User: The target is UPF0250 protein PP_4802.

Target sequence: MSEPDVKSHKIEFPCDDYPIKVIGDTVVGFKDMVIEVLSKHAKVDLSTLAERQSKEGKYTTVQLHIVAESENQLHDINSALRATGIVKMVL

Starting nanobody, numbered sequentially along the chain: EVQLVESGGGLVQAGESLRLSCAASGSISSFIYVGWYRQPPGKQREGVAAILSSGLIGYAESVKGRFAISKANAKNTVYLQMNSLRPEDTAVYYCKVILGSTEYWGQGTQVTVSS

Predicted complex (target, then binder):
């Protein structure tokens, strides 16, 4: 006899339009590096791509939408981005 | 402390190639970032090419298809192969690495491309 599942407050998957914001040290090609990492894990909507630098230029933010298919996928994405050593925050 | 020494700069004519080297005193496999910057005359320093420890590579749009960054871990050396050089590539070229949270810079090597 299985116990009834307690519903979580987590996102329902798949989420076709999941926003990701990636903030890291400004290095040449940062946008392309982020896209490369994300594309290995998820379908990326490049039409949603935005890039900006902080006021002093120290940090670059890349944001775009992906198709998020599971919580594990999002965790793997977070881990892959942090493994670059230059990503400071993933939102 | 990491010491970086660039070499391979010089005077060349447009269309020629140069290969820059950056010898590091520490193991380059330990750096989260290795890369090249340049400072053209009278301009601010700008990024040229980078390799992350993950193997991700980035280039400035102006050098894509002409320059190639690489590294030889056994030699603790980072390279920048510069092909099809143009007068606007004239600059002092600097090697940069990041170890932990600390940036290290070389003293630079001059590249001058005449038309």
């Amino acid at each position: 006899m299985s116990e009834p599942d307690v519903k979580s407050h987590k996102i329902e998957f798949p989420c076709d339009d999941y926003p990701i914001k990636v903030i890291g040290d400004t290095v040449v090609g940062f946008k392309d590096m982020v896209i490369e990492v994300l594309s290995k894990h998820a379908k990326v909507d490049l039409s949603t791509l935005a890039e900006r630098q902080s006021k002093e230029g120290k940090y670059t933010t890349v944001q775009l939408h992906i198709v998020a298919e599971s919580e594990n996928q999002l965790h793997d994405i977070n881990s892959a981005l942090r493994a670059t050593g230059i990503v400071k925050m993933v939102l | 402390e990491v010491q970086l020494v660039e070499s391979g700069g010089g005077l060349v004519q447009a269309g020629e190639s140069l290969r820059l080297s950056c010898a590091a005193s520490g193991s380059i496999s330990s750096f989260i970032y290795v890369g090249w910057y340049r400072q053209p005359p009278g301009k601010q320093r700008e990024g040229v090419a980078a390799i992350l420890s993950s193997g991700l590579i980035g280039y400035a749009e102006s050098v894509k298809g002409r320059f190639a960054i690489s590294k030889a871990n056994a030699k603790n050396t980072v390279y920048l192969q510069m092909n099809s050089l143009r007068p606007e590539d004239t600059a002092v070229y600097y090697c940069k690495v990041i170890l932990g949270s600390t940036e290290y810079w070389g003293q630079g090597t001059q590249v001058t491309v005449s038309s």

Model: All structures and binding outcomes here are computed predictions, and none comes from an assay.

User: The first trial swaps leucine 52 to phenylalanine and leucine 56 to phenylalanine in the binder's CDR2 loop. What happens?

Model: The modelled interface improves, and this design becomes the template for further swaps. Phe52 keeps the leucine's contacts with target Met33 and Ile86 and adds Val27 and Gly29. Phe56 stays against target Met33 and Glu36, trading Val37 for Asp32. The pose also shifts: binder Ile32 and Tyr33 reach target Ile86, and Tyr33 hydrogen-bonds to the target's Val28 backbone. Broad rings plausibly cover this largely nonpolar surface better, though neither swap is isolated.

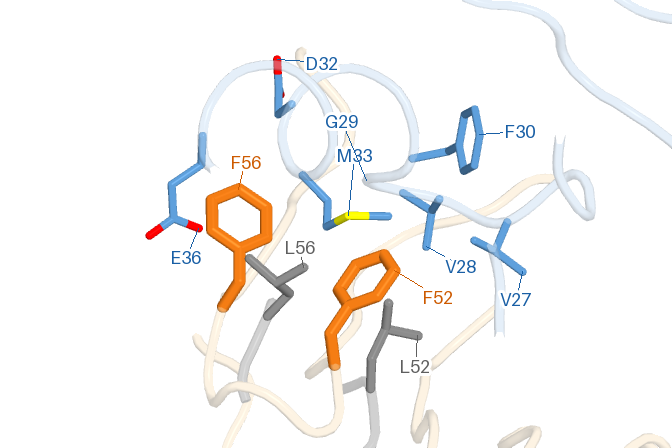
Leucine 52 to phenylalanine and leucine 56 to phenylalanine near target Val27, Asp32 and Met33, with old side chains gray, new ones orange and target residues blue. Dashes in these pictures mark polar contacts in a single prediction; the description keeps to bonds found in a majority of the models.

User: What about phenylalanine 52 to leucine with glycine 58 to leucine?

Model: The calculation strongly disfavors the pair, so the template stays. Phe52 spanned target Val27 to Ile86, while Gly58 in CDR2 only grazed target Gly29. The variant has no reliable placement, so its contacts cannot explain the loss.

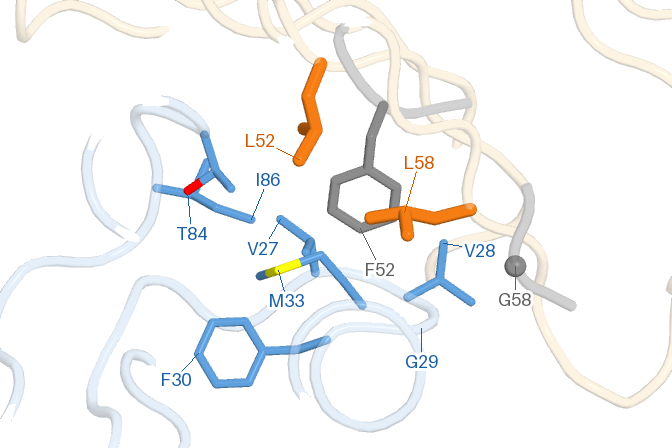
Phenylalanine 52 to leucine and glycine 58 to leucine, with target Val27, Gly29, Met33 and Ile86.

User: And tyrosine 33 to histidine in CDR1, with phenylalanine 56 to glycine?

Model: Predicted affinity decreases. His33 keeps the contact with target Val27 and the bond to the Val28 backbone but loses Ile86. Gly56 gives up the ring's contacts with the target helix, only brushing Glu36. Binder Ala50 now meets target Val28, and the backbone of binder Tyr59 bonds to target Asp32, but these gains apparently cannot replace the lost packing.

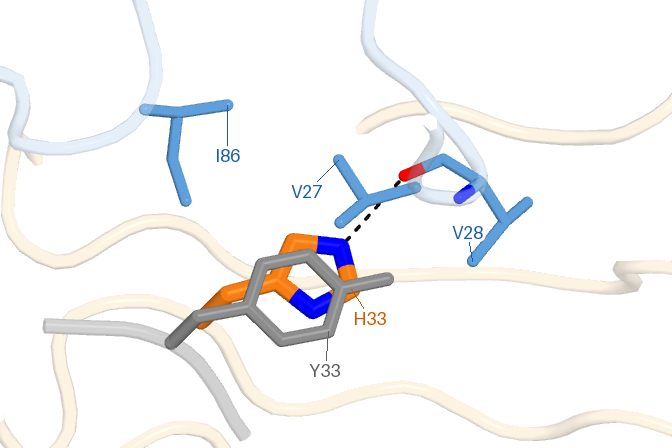
Tyrosine 33 to histidine, with target Val27, Val28 and Ile86.

User: How does tyrosine 33 to leucine fare with alanine 50 to lysine?

Model: It is far inferior by the score, and no dependable pose emerges. Leucine lacks the hydroxyl that Tyr33 can offer the target's Val28 backbone. Ala50 in CDR2 lay just beside that valine, where a long, charged lysine may fit poorly. Either swap could be responsible.

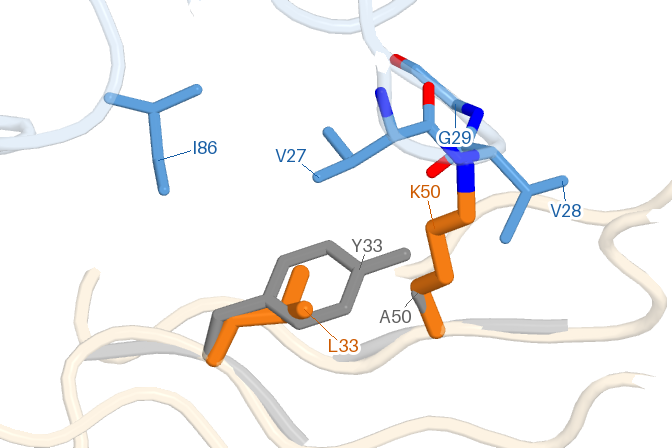
Tyrosine 33 to leucine and alanine 50 to lysine, laid onto the template's pose beside target Val27, Val28 and Ile86.

User: What of tyrosine 33 to aspartate with tyrosine 59 to methionine?

Model: Together they are predicted to destabilize the complex greatly, leaving its arrangement uncertain. Tyr59 in CDR2 only skimmed target Val28, whereas Tyr33 rested on target Val27 and Ile86. A short, charged aspartate probably suits those nonpolar neighbors badly, although the methionine may contribute.

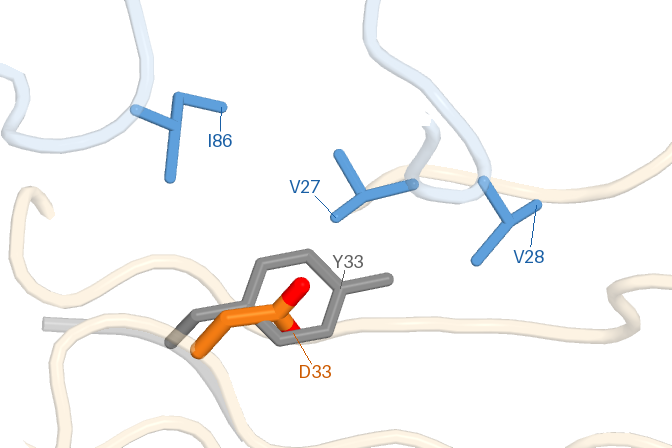
Tyrosine 33 to aspartate, with target Val27, Val28 and Ile86.

User: Suppose valine 34 to methionine accompanies phenylalanine 52 to leucine?

Model: Predicted affinity decreases sharply. Val34 in CDR1 had no lasting target contact, while Phe52 lay against target Val27, Gly29, Met33 and Ile86. Losing the ring is a plausible cause, but methionine could disturb the binder itself, and there is no trustworthy pose to inspect.

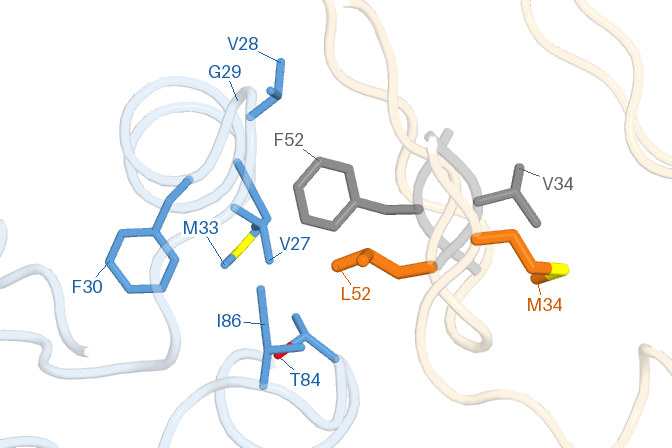
Phenylalanine 52 to leucine and valine 34 to methionine, with target Val27, Met33 and Ile86.

User: And phenylalanine 52 to leucine with tyrosine 59 to tryptophan?

Model: This is heavily disfavored by the calculation. The binder cannot be placed with confidence, so what replaces Tyr59's light touch on target Val28 is unknown. Leu52 has now fared badly with different partner swaps, which suggests the ring matters without isolating it.

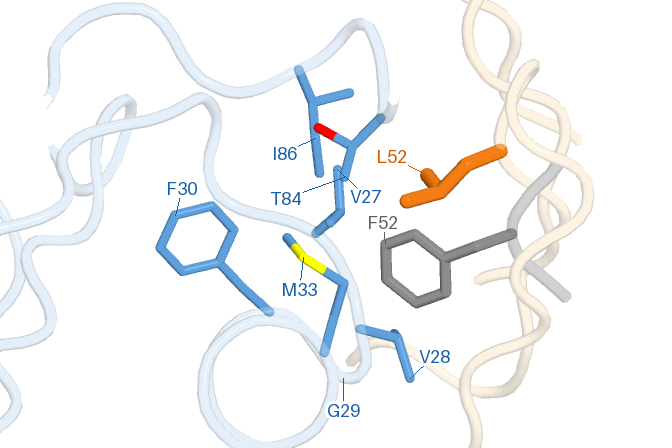
Phenylalanine 52 to leucine, with target Val27, Gly29, Met33 and Ile86.

User: What does glycine 58 to tyrosine do alone?

Model: It is predicted to stabilize the complex and joins the template. Glycine scarcely reached target Gly29, whereas Tyr58 lies against target Val28, Gly29 and Asp32, apparently filling unused space. Binder Ser53 also gains a hydrogen bond to the target's Thr84 backbone.

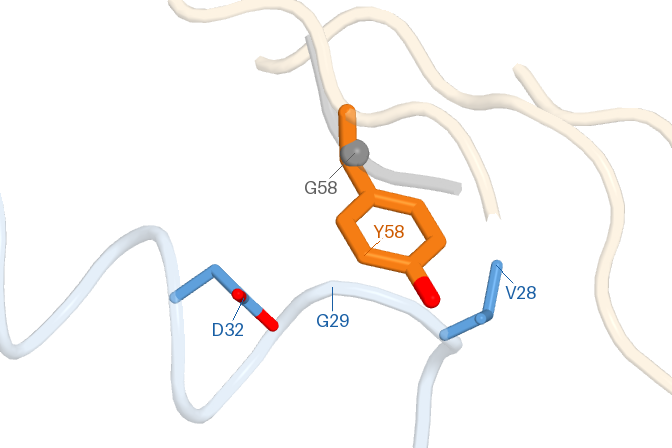
Glycine 58 to tyrosine, with target Val28, Gly29 and Asp32.

User: How about phenylalanine 52 to tryptophan?

Model: The modelled interface deteriorates. In the current template, Phe52 touches target Val27, Gly29, Phe30, Met33 and Ile86, of which tryptophan retains only Gly29 and Met33. Binder Ser53 loses its bond to target Thr84, although binder Ile98 picks up Ile86. The larger ring seems to match this site's shape less well, and Phe52 stays.

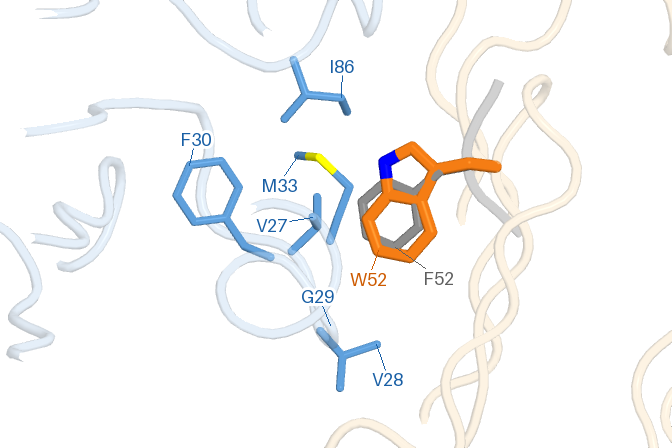
Phenylalanine 52 to tryptophan, with target Val27, Phe30, Met33 and Ile86.

User: What follows from phenylalanine 52 to glycine with isoleucine 98 to valine in CDR3?

Model: Predicted affinity decreases steeply. Gly52 holds none of the ring's contacts. Ile98 only brushed target Asp25, Val27 and Ile86, and valine keeps faint contact with Asp25 and Val27. The gap at position 52 is the likelier cause, though both swaps remove nonpolar surface.

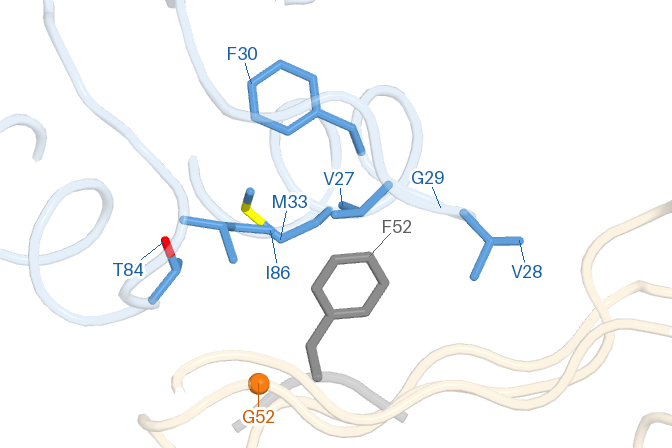
Phenylalanine 52 to glycine, with target Val27, Phe30, Met33 and Ile86.

User: And tyrosine 58 to glutamine with lysine 96 to serine?

Model: The variant is much inferior by the score and has no convincing pose. The swaps remove the ring lying on target Val28, Gly29 and Asp32, along with the CDR3 lysine that bonded to the target's Thr26 backbone. Serine may be too short to reach, but the effects cannot be separated.

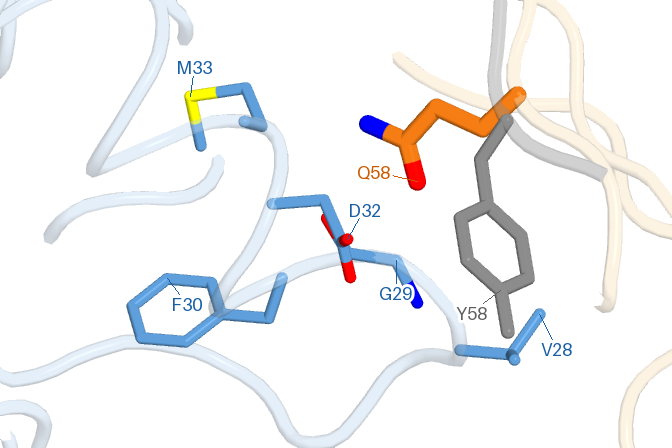
Tyrosine 58 to glutamine, laid onto the template's pose beside target Val28, Gly29 and Asp32.

User: What happens with tyrosine 33 to asparagine and phenylalanine 52 to glycine?

Model: They are predicted to destabilize the complex severely. Both rings met target Val27 and Ile86, which a small polar side chain and a glycine would probably leave uncovered. The new pose is too uncertain to confirm that.

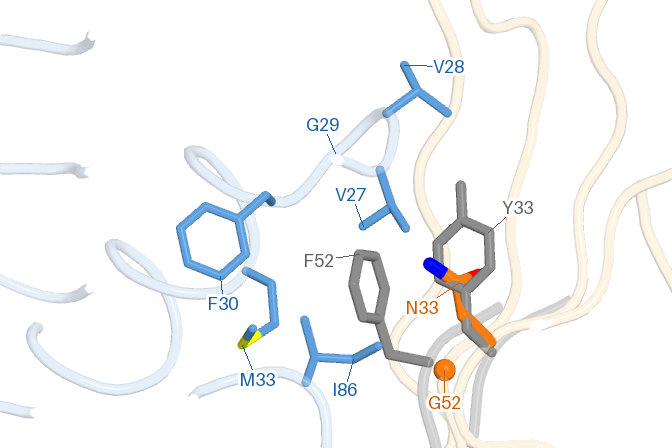
Tyrosine 33 to asparagine and phenylalanine 52 to glycine, laid onto the template's pose beside target Val27, Met33 and Ile86.

User: How does phenylalanine 56 to isoleucine compare?

Model: It is inferior by the score. Isoleucine still meets target Met33 and Glu36 but loses Asp32. Being nonpolar seems insufficient here, as a flat ring spans more of the helix than a branched side chain does.

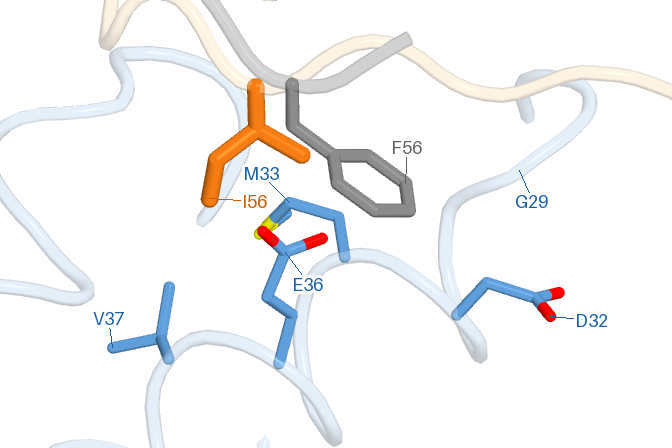
Phenylalanine 56 to isoleucine, with target Asp32, Met33 and Glu36.

User: What about phenylalanine 52 to serine with serine 53 to leucine?

Model: The modelled interface deteriorates greatly. Neither new residue keeps a stable target contact, so the ring's packing and the bond to target Thr84 both vanish. Binder Ile32 also loses target Ile86, suggesting that the disruption spreads to CDR1.

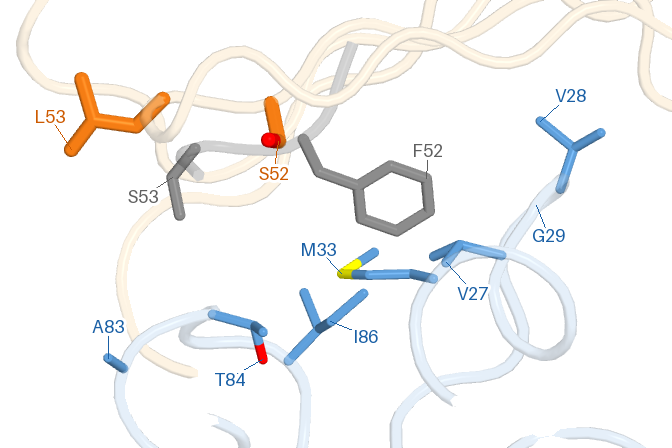
Phenylalanine 52 to serine and serine 53 to leucine, with target Met33, Thr84 and Ile86.

User: And tyrosine 33 to tryptophan with phenylalanine 52 to tyrosine?

Model: The calculation disfavors them. Trp33 rests against target Val27, Val28 and Ile86 but loses the backbone hydrogen bond. Tyr52 bonds to the target backbone at Val28, Gly29 and Phe30, while giving up packing against Phe30. Extra hydrogen bonds need not help, perhaps because burying a hydroxyl costs its bonds to water, though either swap may be at fault.

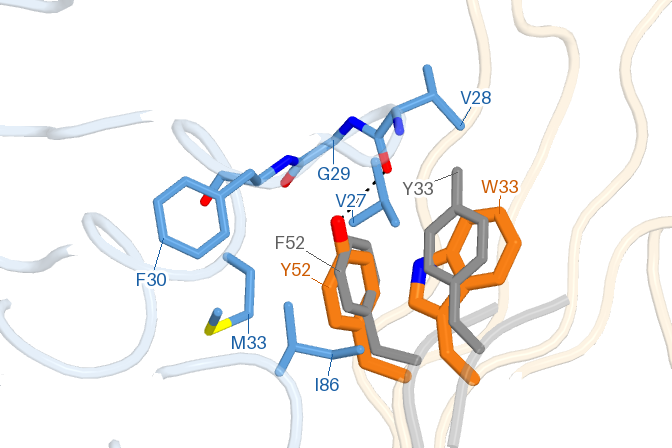
Tyrosine 33 to tryptophan and phenylalanine 52 to tyrosine, with target Val28, Gly29, Phe30 and Ile86.

User: What does tyrosine 33 to glycine do?

Model: Predicted affinity decreases greatly. The contacts with target Val27 and Ile86 disappear, as does the bond to the Val28 backbone. Binder Ala50 and Ile98 gain contacts with target Val28 and Asp25, respectively, without compensating. This lone swap isolates the importance of Tyr33.

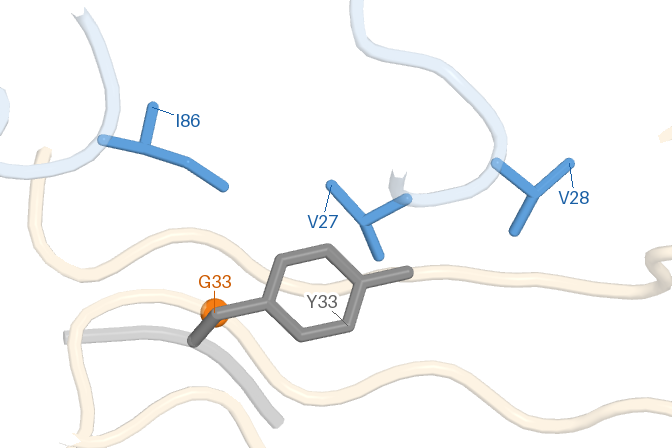
Tyrosine 33 to glycine, with target Val27, Val28 and Ile86.

User: How do serine 54 to asparagine and tyrosine 58 to phenylalanine fare?

Model: The pair is favored by the calculation and enters the template. Ser54 in CDR2 had no consistent target contact, whereas Asn54 rests on target Thr84. Phe58 keeps the tyrosine's contacts with target Val28, Gly29 and Asp32, so the hydroxyl looks dispensable. The gain could come from either swap.

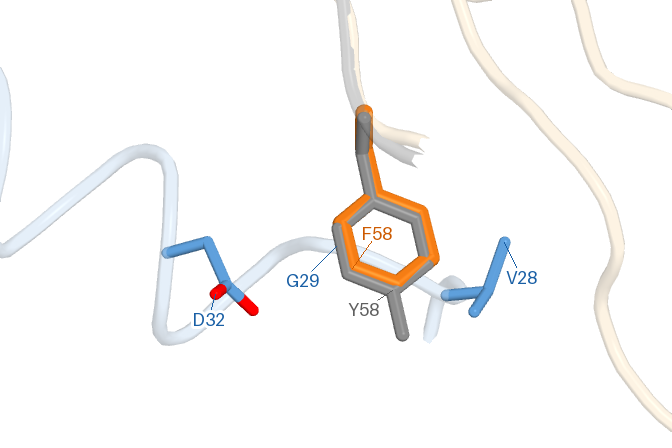
Tyrosine 58 to phenylalanine, with target Val28, Gly29 and Asp32.

User: Which design is best overall?

Model: The current template, which is far superior to the start by the score. It carries Phe52, Asn54, Phe56 and Phe58.

Its sequence: EVQLVESGGGLVQAGESLRLSCAASGSISSFIYVGWYRQPPGKQREGVAAIFSNGFIFYAESVKGRFAISKANAKNTVYLQMNSLRPEDTAVYYCKVILGSTEYWGQGTQVTVSS

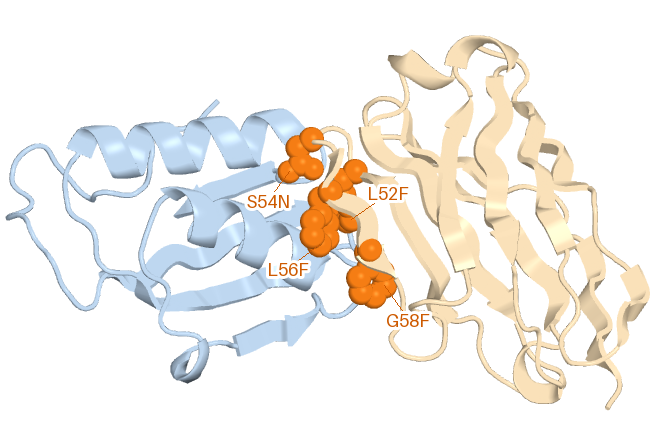
The whole final complex, with the target pale blue, the binder pale orange and side chains that differ from the start as orange spheres.

User: What does this target want from a binder?

Model: The predictions favor aromatic rings spread over the target's loop from Val27 to Gly29, the adjoining helix and Ile86. Binder position 33 prefers tyrosine, which combines nonpolar packing with a bond to the target backbone. Position 52 prefers phenylalanine, seated among target Val27, Phe30, Met33 and Ile86. Position 56 favors phenylalanine along the helix, and position 58 takes phenylalanine or tyrosine over target Gly29.

Around these rings, the confidently modelled interface has binder Tyr37, Ser53 and Lys96 hydrogen-bonding to the target backbone at Val28, Thr84 and Thr26, respectively. Binder Ile32 meets target Gly85 and Ile86, and binder Asn54 meets target Thr84. No trial isolates these supporting residues.

The predictions argue against glycine at binder position 33, tryptophan at 52 and isoleucine at 56. Paired swaps that replace any of the central rings with a smaller, aliphatic or charged side chain also fare poorly. Ring shape and fit appear to matter more than added bulk or extra hydrogen bonds.